A surface that mixes exposed hydrophobic side chains with charges of both signs poses a double problem: a binder must cover the greasy parts while giving nearby polar groups either partners or access to water. The target here, a putative RNA-binding protein from Bdellovibrio, presented such a site, made mostly of helices.

Target sequence: MSLPKVITRSASSSESSVDTPLCPMKLNEERENGRKLILGLLTELVSDSSSLSINVEVGERTTVYHVGCKKECIGQILGSKGRNIGAIRTLISSISARKGFRAIVEVPYFSD

Starting binder, a helical miniprotein of 83 residues: SVEELIDDSFALIDELIDNKELSFEEKKARFLAVGADEIIAVTIAMKLVLRKAIIKNKGLSDEEFHEKLKRTAREIIEERANQ

Predicted structure:
């Protein structure tokens, strides 16, 4: 398997809806829907969204949404006692399960 | 109808704007019950959950957030009804 592709925000390709034998195409569409949803929520959540990115890693059993941001944003993303990121993680876990895949959200670690 | 969904969604937003007792899933279920699709329900419910953080981080007033959420709800509902 190749490494996950960095997804640009400019335009997403449309995929034809073809039943059953192309479940991986449907899953990739739903993974992109999840990326867009997280990005939109985080964009509203942080005061300066210019450094935000979401990179999608497709693992064998788990999709990982890697949040990228500068150090100054991480506190806003986490929220008090991790409440903001916790809510987003719960949302993504619920939606992905209903769509037939497992997903988690990882945030950057800044040593201090 | 589209206008009924908008009216019902606005009423729910008014009811839930300060609610701290209902979980994300419970708020989402409330919007599903009045006929919102999953995308609409998830979007509105999560913004309600994150309301205080959004207000604080963006420097909004309570009224500004409330009116923006209603505008967003109308736009999403109308956009998806045209699909």
């Amino acid at each position: 398997m190749s490494l996950p592709k960095v997804i640009t925000r400019s335009a997403s390709s449309s995929e034809s809806s073809v039943d059953t034998p192309l479940c991986p195409m449907k899953l990739n569409e739903e993974r992109e829907n999840g990326r867009k949803l997280i990005l939109g929520l985080l964009t509203e959540l942080v005061s300066d969204s210019s450094s935000l990115s979401i990179n999608v890693e497709v693992g064998e059993r788990t999709t990982v949404y890697h949040v990228g941001c500068k150090k100054e944003c991480i506190g806003q993303i986490l929220g008090s006692k991790g409440r903001n990121i916790g809510a987003i993680r719960t949302l993504i876990s619920s939606i992905s399960a209903r769509k037939g895949f497992r997903a988690i959200v990882e945030v950057p670690y800044f040593s201090d | 109808s589209v206008e009924e969904l908008i009216d019902d969604s606005f009423a729910l937003i008014d009811e839930l704007i300060d609610n701290k007792e209902l979980s994300f899933e419970e708020k989402k279920a409330r919007f599903l019950a009045v006929g919102a699709d999953e995308i609409i329900a998830v979007t509105i419910a999560m913004k309600l959950v994150l309301r205080k953080a959004i207000i604080k981080n963006k420097g909004l007033s309570d009224e500004e957030f409330h009116e923006k959420l209603k505008r967003t709800a109308r736009e999403i509902i109308e956009e998806r009804a045209n699909q």

All structures and binding effects described here were computed, not measured. Each step edited the best design so far, called the reference, and edits were carried forward only where stated.

## Step 1: Glu38

With serine in place of the binder's Glu38, predicted affinity fell. This glutamate, on the binder's third helix, had formed a salt bridge with target Arg98. Serine, short and neutral, only grazed the arginine, so the lost charge pair was the likely cost.

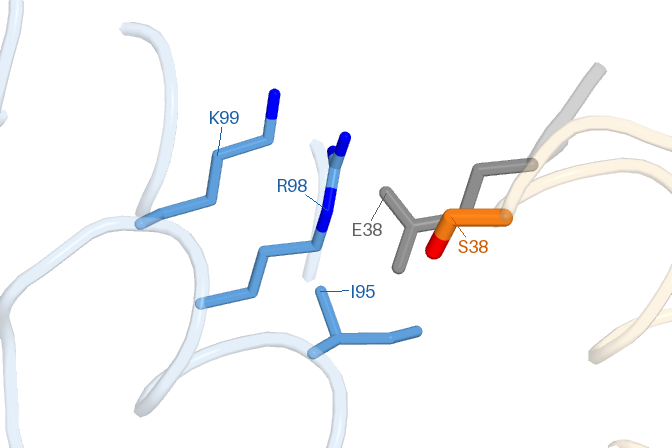
Serine (orange) in place of binder Glu38 (gray), with target Ile95, Arg98 and Lys99 in blue. These views use one predicted model apiece and draw its polar contacts as dashes; a bond that most other predictions lack is treated as absent in the text.

## Step 2: Asn57

Leucine in place of the binder's Asn57 yielded a much looser binder in the model. Farther along helix 3, asparagine had hydrogen-bonded to the backbone of target Leu45 and rested against target Gln76. A leucine side chain cannot make that bond, a plausible cause, although the variant could not be placed reliably.

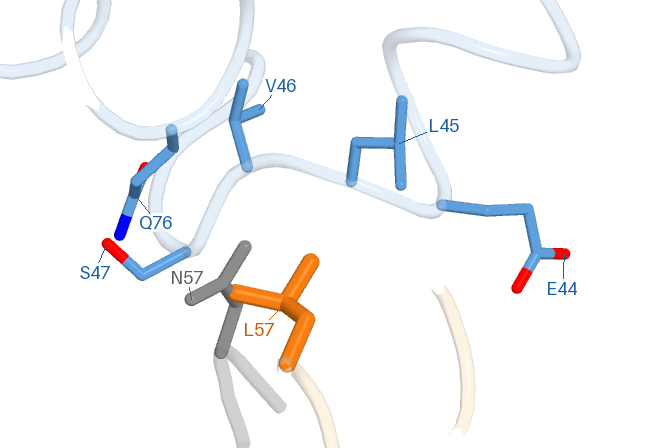
Leucine in place of binder Asn57, with target Leu45 and Gln76.

## Step 3: Ala53

In silico, tryptophan in place of the binder's Ala53 was expected to lower affinity sharply. This helix 3 alanine had only brushed target Leu45 and Asn84. No dependable complex emerged, perhaps because a space that held a methyl group could not hold an indole ring.

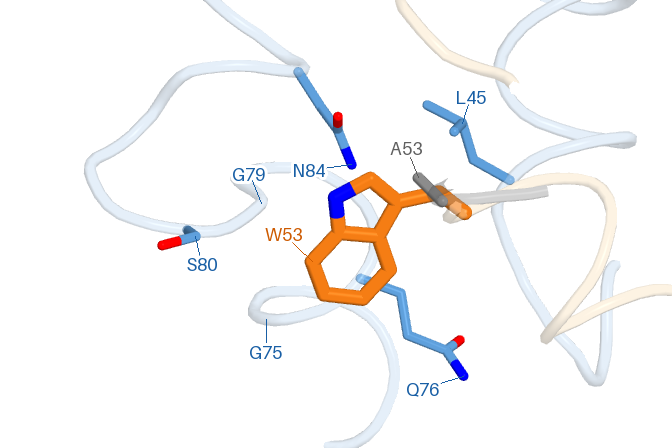
Tryptophan in place of binder Ala53, with target Leu45, Gln76 and Asn84.

## Step 4: Ile54

The model suggested that lysine in place of the binder's Ile54 left affinity far lower than before. Isoleucine, on helix 3, had lain against target Leu45. A flexible, charged chain probably suited that hydrophobic contact poorly, but how the variant sat remained uncertain.

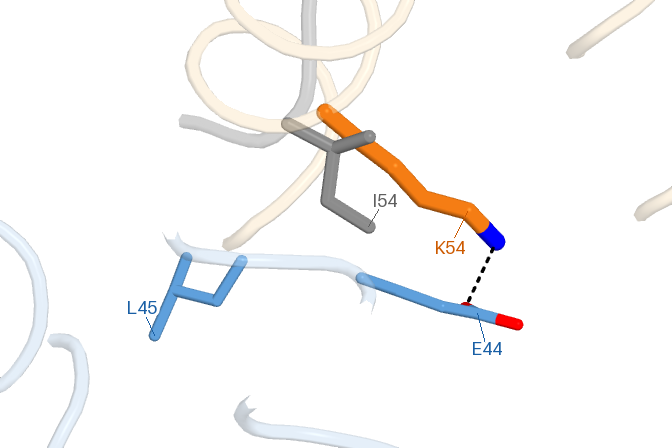
Lysine in place of binder Ile54, with target Glu44 and Leu45.

## Step 5: Phe24 and Glu25

A binder with valine in place of Phe24 and arginine in place of Glu25 was set against the reference, and its predicted binding was indistinguishable. Valine gave up phenylalanine's contact with target Leu91, while arginine only skimmed target Ser94, to which glutamate had hydrogen-bonded. These helix 2 contacts therefore seemed to contribute little.

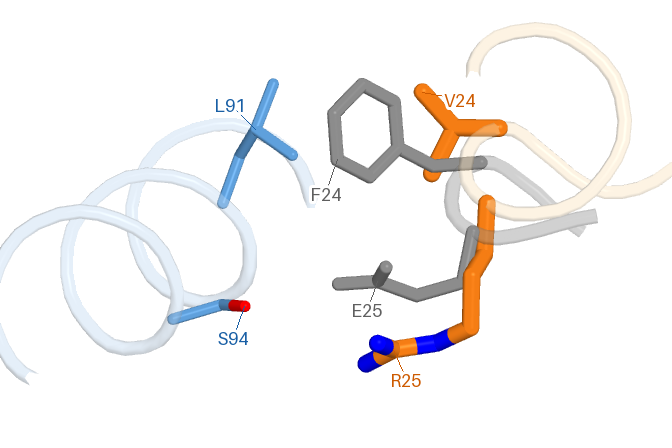
Valine and arginine in place of binder Phe24 and Glu25, with target Leu91 and Ser94.

## Step 6: Ile54

With tryptophan in place of the binder's Ile54, modelled engagement of the target waned greatly. No trustworthy arrangement was found. Tryptophan is hydrophobic too, so its bulk and shape were the likelier obstacles where isoleucine had met target Leu45.

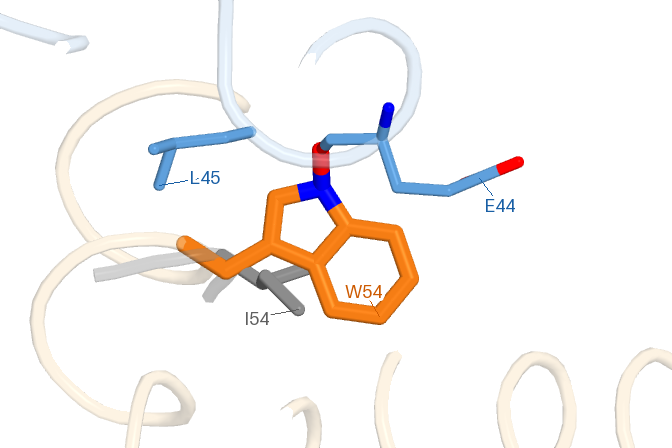
Tryptophan in place of binder Ile54, with target Glu44 and Leu45.

## Step 7: Phe24 and Asn57

With isoleucine in place of Phe24 and alanine in place of Asn57, the binder's predicted affinity fell. Isoleucine scarcely reached target Leu91. Alanine lost asparagine's hydrogen bond but nestled against target Leu45 and Val46, and its backbone bonded to target Ser47. Binder Ile54 also parted from target Leu45. The cost could not be assigned to either edit alone.

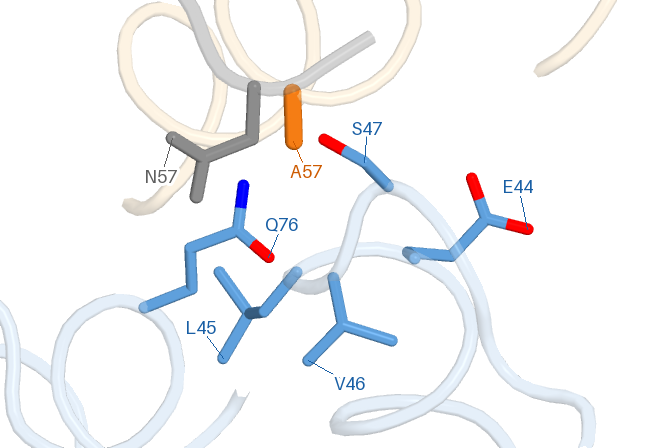
Alanine in place of binder Asn57, with target Leu45, Val46 and Ser47.

## Step 8: Lys68

Arginine in place of the binder's Lys68 yielded a tighter binder in the model. Lysine, on helix 4, had made no lasting contact, whereas arginine formed a salt bridge with target Glu44, perhaps helped by its longer reach and broad guanidinium group. Binder Lys47 gave up its own bridge to that glutamate, and binder Lys58 gained contact with target Val46. This variant became the reference.

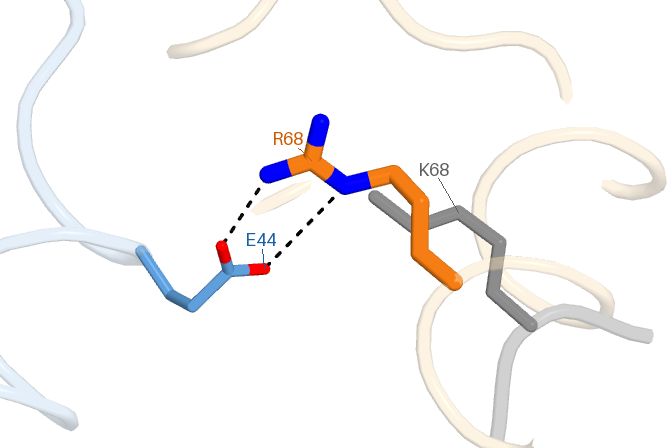
Arginine in place of binder Lys68, with target Glu44.

## Step 9: Glu38

In silico, arginine in place of the binder's Glu38 was expected to lower affinity severely. Arginine still lay against target Arg98, but the salt bridge gave way to a positive charge beside target Arg98 and Lys99. Repulsion would explain why reversing the charge cost more than removing it had.

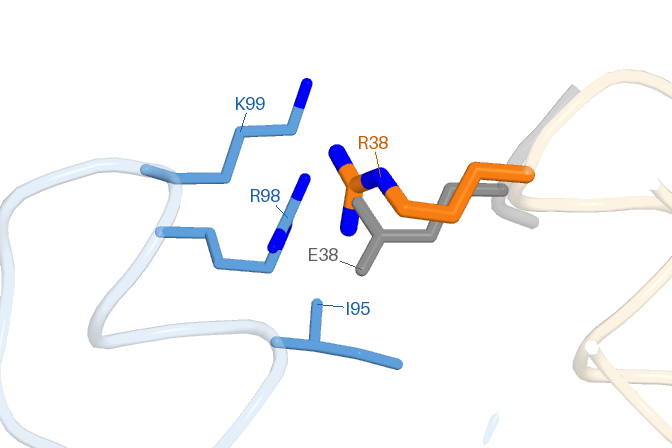
Arginine in place of binder Glu38, with target Arg98 and Lys99.

## Step 10: Lys58 and Arg68

The model suggested that valine in place of Lys58 and tyrosine in place of Arg68 left the binder's affinity far lower. Lysine, on helix 3, had hydrogen-bonded to the backbone of target Thr43 and Val46, and arginine had paired with target Glu44. Neither replacement offered the same chemistry, but the complex was too uncertain to interpret and the two effects were not separated.

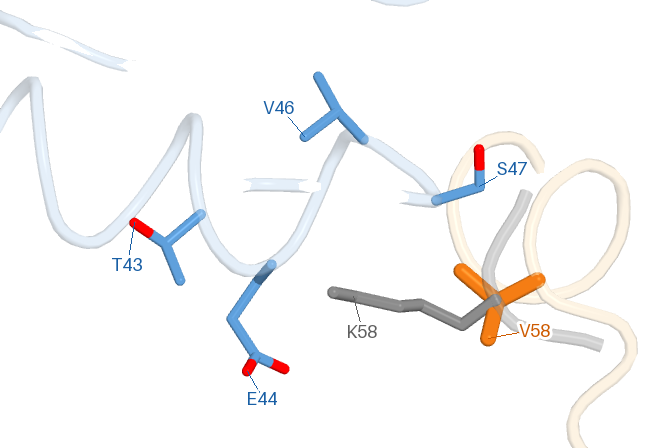
Valine in place of binder Lys58, overlaid on the earlier design's pose, with target Thr43, Glu44 and Val46.

## Step 11: Met46

A binder with leucine in place of Met46 was set against the reference, and its predicted binding was far inferior. From the middle of helix 3, methionine had touched target Leu41, Ala87 and Leu91. Leucine missed target Leu41, and binder Ile54 lost contact with target Leu45. Spanning this patch apparently took methionine's longer, unbranched chain.

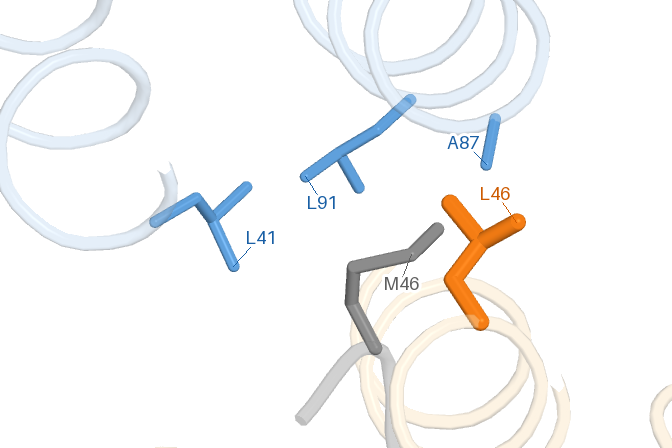
Leucine in place of binder Met46, with target Leu41, Ala87 and Leu91.

## Step 12: Val49

With proline in place of the binder's Val49, computed engagement of the target waned steeply. Neither residue held any steady contact with the target. Proline lacks the amide hydrogen that helices use for backbone bonding, so it may have distorted helix 3 at this point.

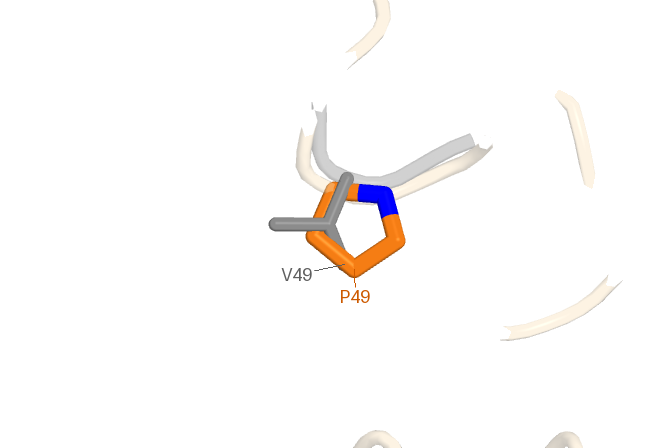
Proline in place of binder Val49, with no target residue near enough to draw.

## Step 13: Val42

With serine in place of the binder's Val42, predicted affinity rose. Valine, on helix 3, had touched target Leu37, Leu91 and Ile95, of which serine kept only Leu91. The contacts did not explain the gain, though a smaller side chain might have let the helix settle more comfortably. The edit was carried forward.

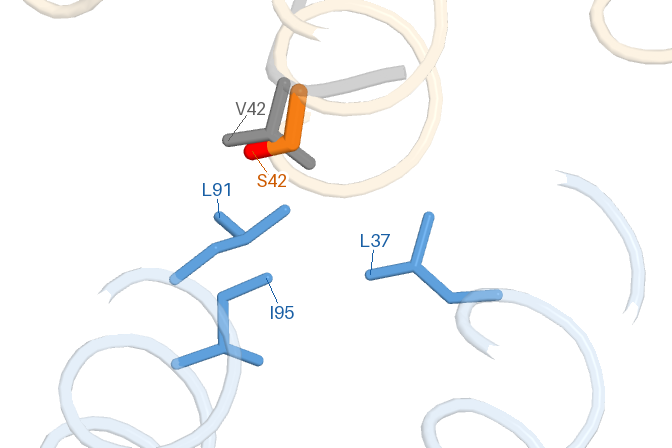
Serine in place of binder Val42, with target Leu37, Leu91 and Ile95.

## Step 14: Lys47 and Lys52

Histidine in place of Lys47 and proline in place of Lys52, both on the binder's helix 3, yielded a tighter binder in the model. Histidine kept lysine's contacts with target Leu41 and Glu44, while position 52 had no lasting contact before or after. On helix 4, binder Glu79 gained a salt bridge with target Lys36, and binder Arg80 a hydrogen bond to target Asn33. A shift in how the helices sat may have been responsible, but neither edit was tested alone. Both entered the reference.

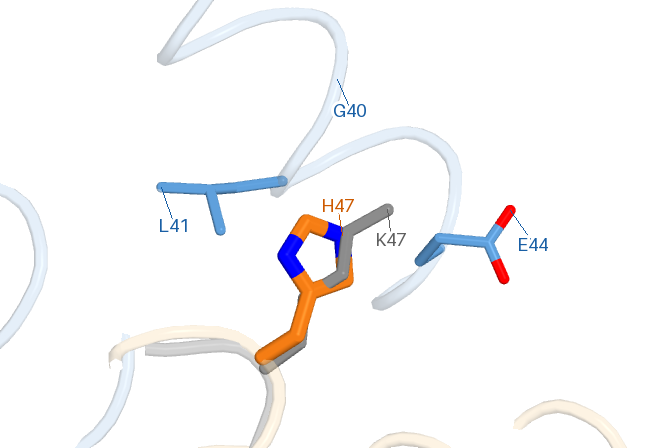
Histidine in place of binder Lys47, with target Gly40, Leu41 and Glu44.

## Step 15: His47 and Arg68

In silico, tryptophan in place of His47 together with lysine in place of Arg68 was expected to lower the binder's affinity. Tryptophan touched target Glu44 but no longer target Leu41, and binder Arg80 lost its bond to target Asn33. Lysine preserved the bridge to target Glu44. The large ring may have fitted poorly, although either edit could have contributed.

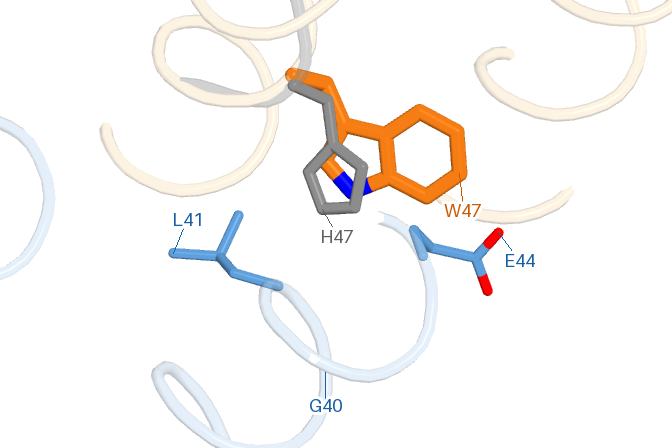
Tryptophan in place of binder His47, with target Gly40, Leu41 and Glu44.

## Step 16: Lys58

The model suggested that leucine in place of the binder's Lys58 left affinity lower than before. Leucine leaned on target Ser47 but could not donate lysine's hydrogen bonds to the backbone of target Thr43 and Val46, the probable cost. Binder Glu79 and Arg80 lost their polar links to the target as well.

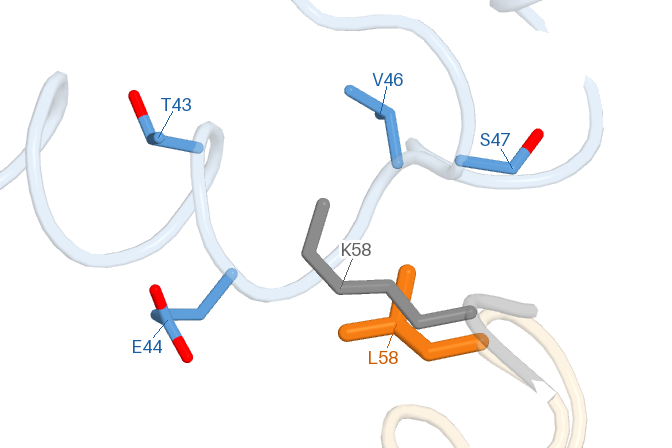
Leucine in place of binder Lys58, with target Thr43, Val46 and Ser47.

## Step 17: Lys58

A binder with glycine in place of Lys58 was set against the reference, and its predicted binding was far inferior. Glycine kept no hold on the target, and binder Ser42, His47 and Glu79 lost their links to target Leu91, Glu44 and Lys36, respectively. With no side chain and little helical preference, glycine may have loosened the helix besides forfeiting the hydrogen bonds.

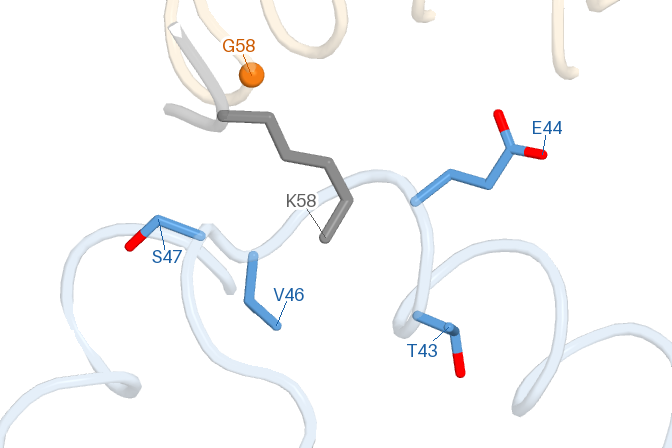
Glycine in place of binder Lys58, with target Thr43, Glu44 and Val46.

## Step 18: Ile54

With leucine in place of the binder's Ile54, modelled engagement of the target waned sharply. Both isomers lay against target Glu44 and Leu45, so local contacts offered no explanation. Elsewhere, binder Lys28 gained a hydrogen bond to target Ser94, while binder Ser42, Glu79 and Arg80 lost interactions. Moving the side chain's branch point may have tilted the binder.

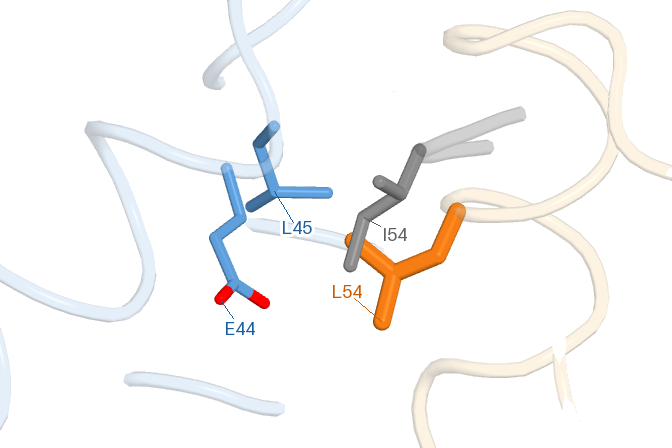
Leucine in place of binder Ile54, with target Glu44 and Leu45.

## Step 19: Ser1 and Ile54

With asparagine in place of Ser1 and valine in place of Ile54, the binder's predicted affinity stayed about where it was. Neither residue at the N-terminus engaged the target. Valine retained the contacts with target Glu44 and Leu45, although binder Arg80 lost its bond to target Asn33. Unlike lysine, tryptophan and leucine, valine shares isoleucine's branch at the beta carbon, suggesting that this shape mattered. The reference was unchanged.

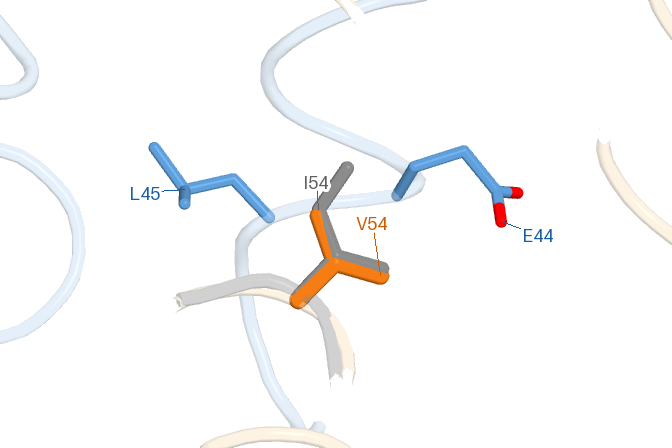
Valine in place of binder Ile54, with target Glu44 and Leu45.

## The final design and what the target wanted

The best design came from step 14 and was predicted to bind far better than the start, through a confidently modelled interface. It carried serine in place of Val42, histidine in place of Lys47, proline in place of Lys52 and arginine in place of Lys68.

Final sequence: SVEELIDDSFALIDELIDNKELSFEEKKARFLAVGADEIIASTIAMHLVLRPAIIKNKGLSDEEFHERLKRTAREIIEERANQ

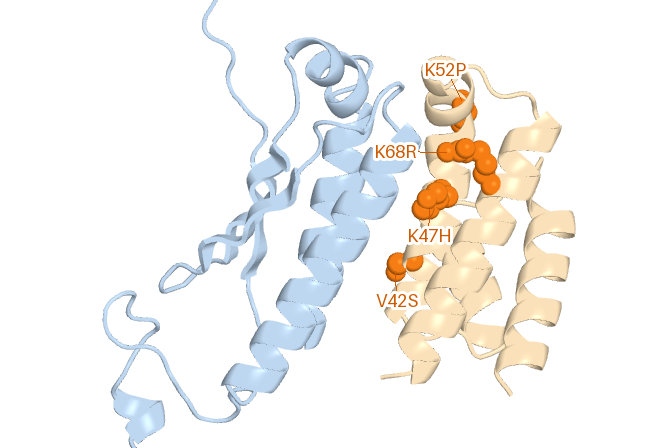
The final complex, with the target pale blue, the binder pale orange and side chains that differ from the start as orange spheres.

The predictions favored an interface carried by the binder's helix 3, with closely fitted hydrophobic side chains: methionine at 46 across target Leu41, Ala87 and Leu91, and beta-branched isoleucine or valine at 54 against target Leu45. They preferred small residues at binder positions 42 and 53, whereas 24 and 25 appeared tolerant.

Around that core, they favored glutamate at 38 for target Arg98, arginine at 68 for target Glu44, and asparagine at 57 and lysine at 58 to hydrogen-bond to the target's backbone. Histidine at 47 and proline at 52 were supported only as a pair, which came with helix 4 contacts to target Asn33 and Lys36.

In the binder, the predictions argued against positive charge at 38, tryptophan at 53 or 54, lysine at 54, proline at 49, glycine at 58 and leucine at 57 or 58. Even at 46 and 54, where it looked conservative, leucine was strongly disfavored.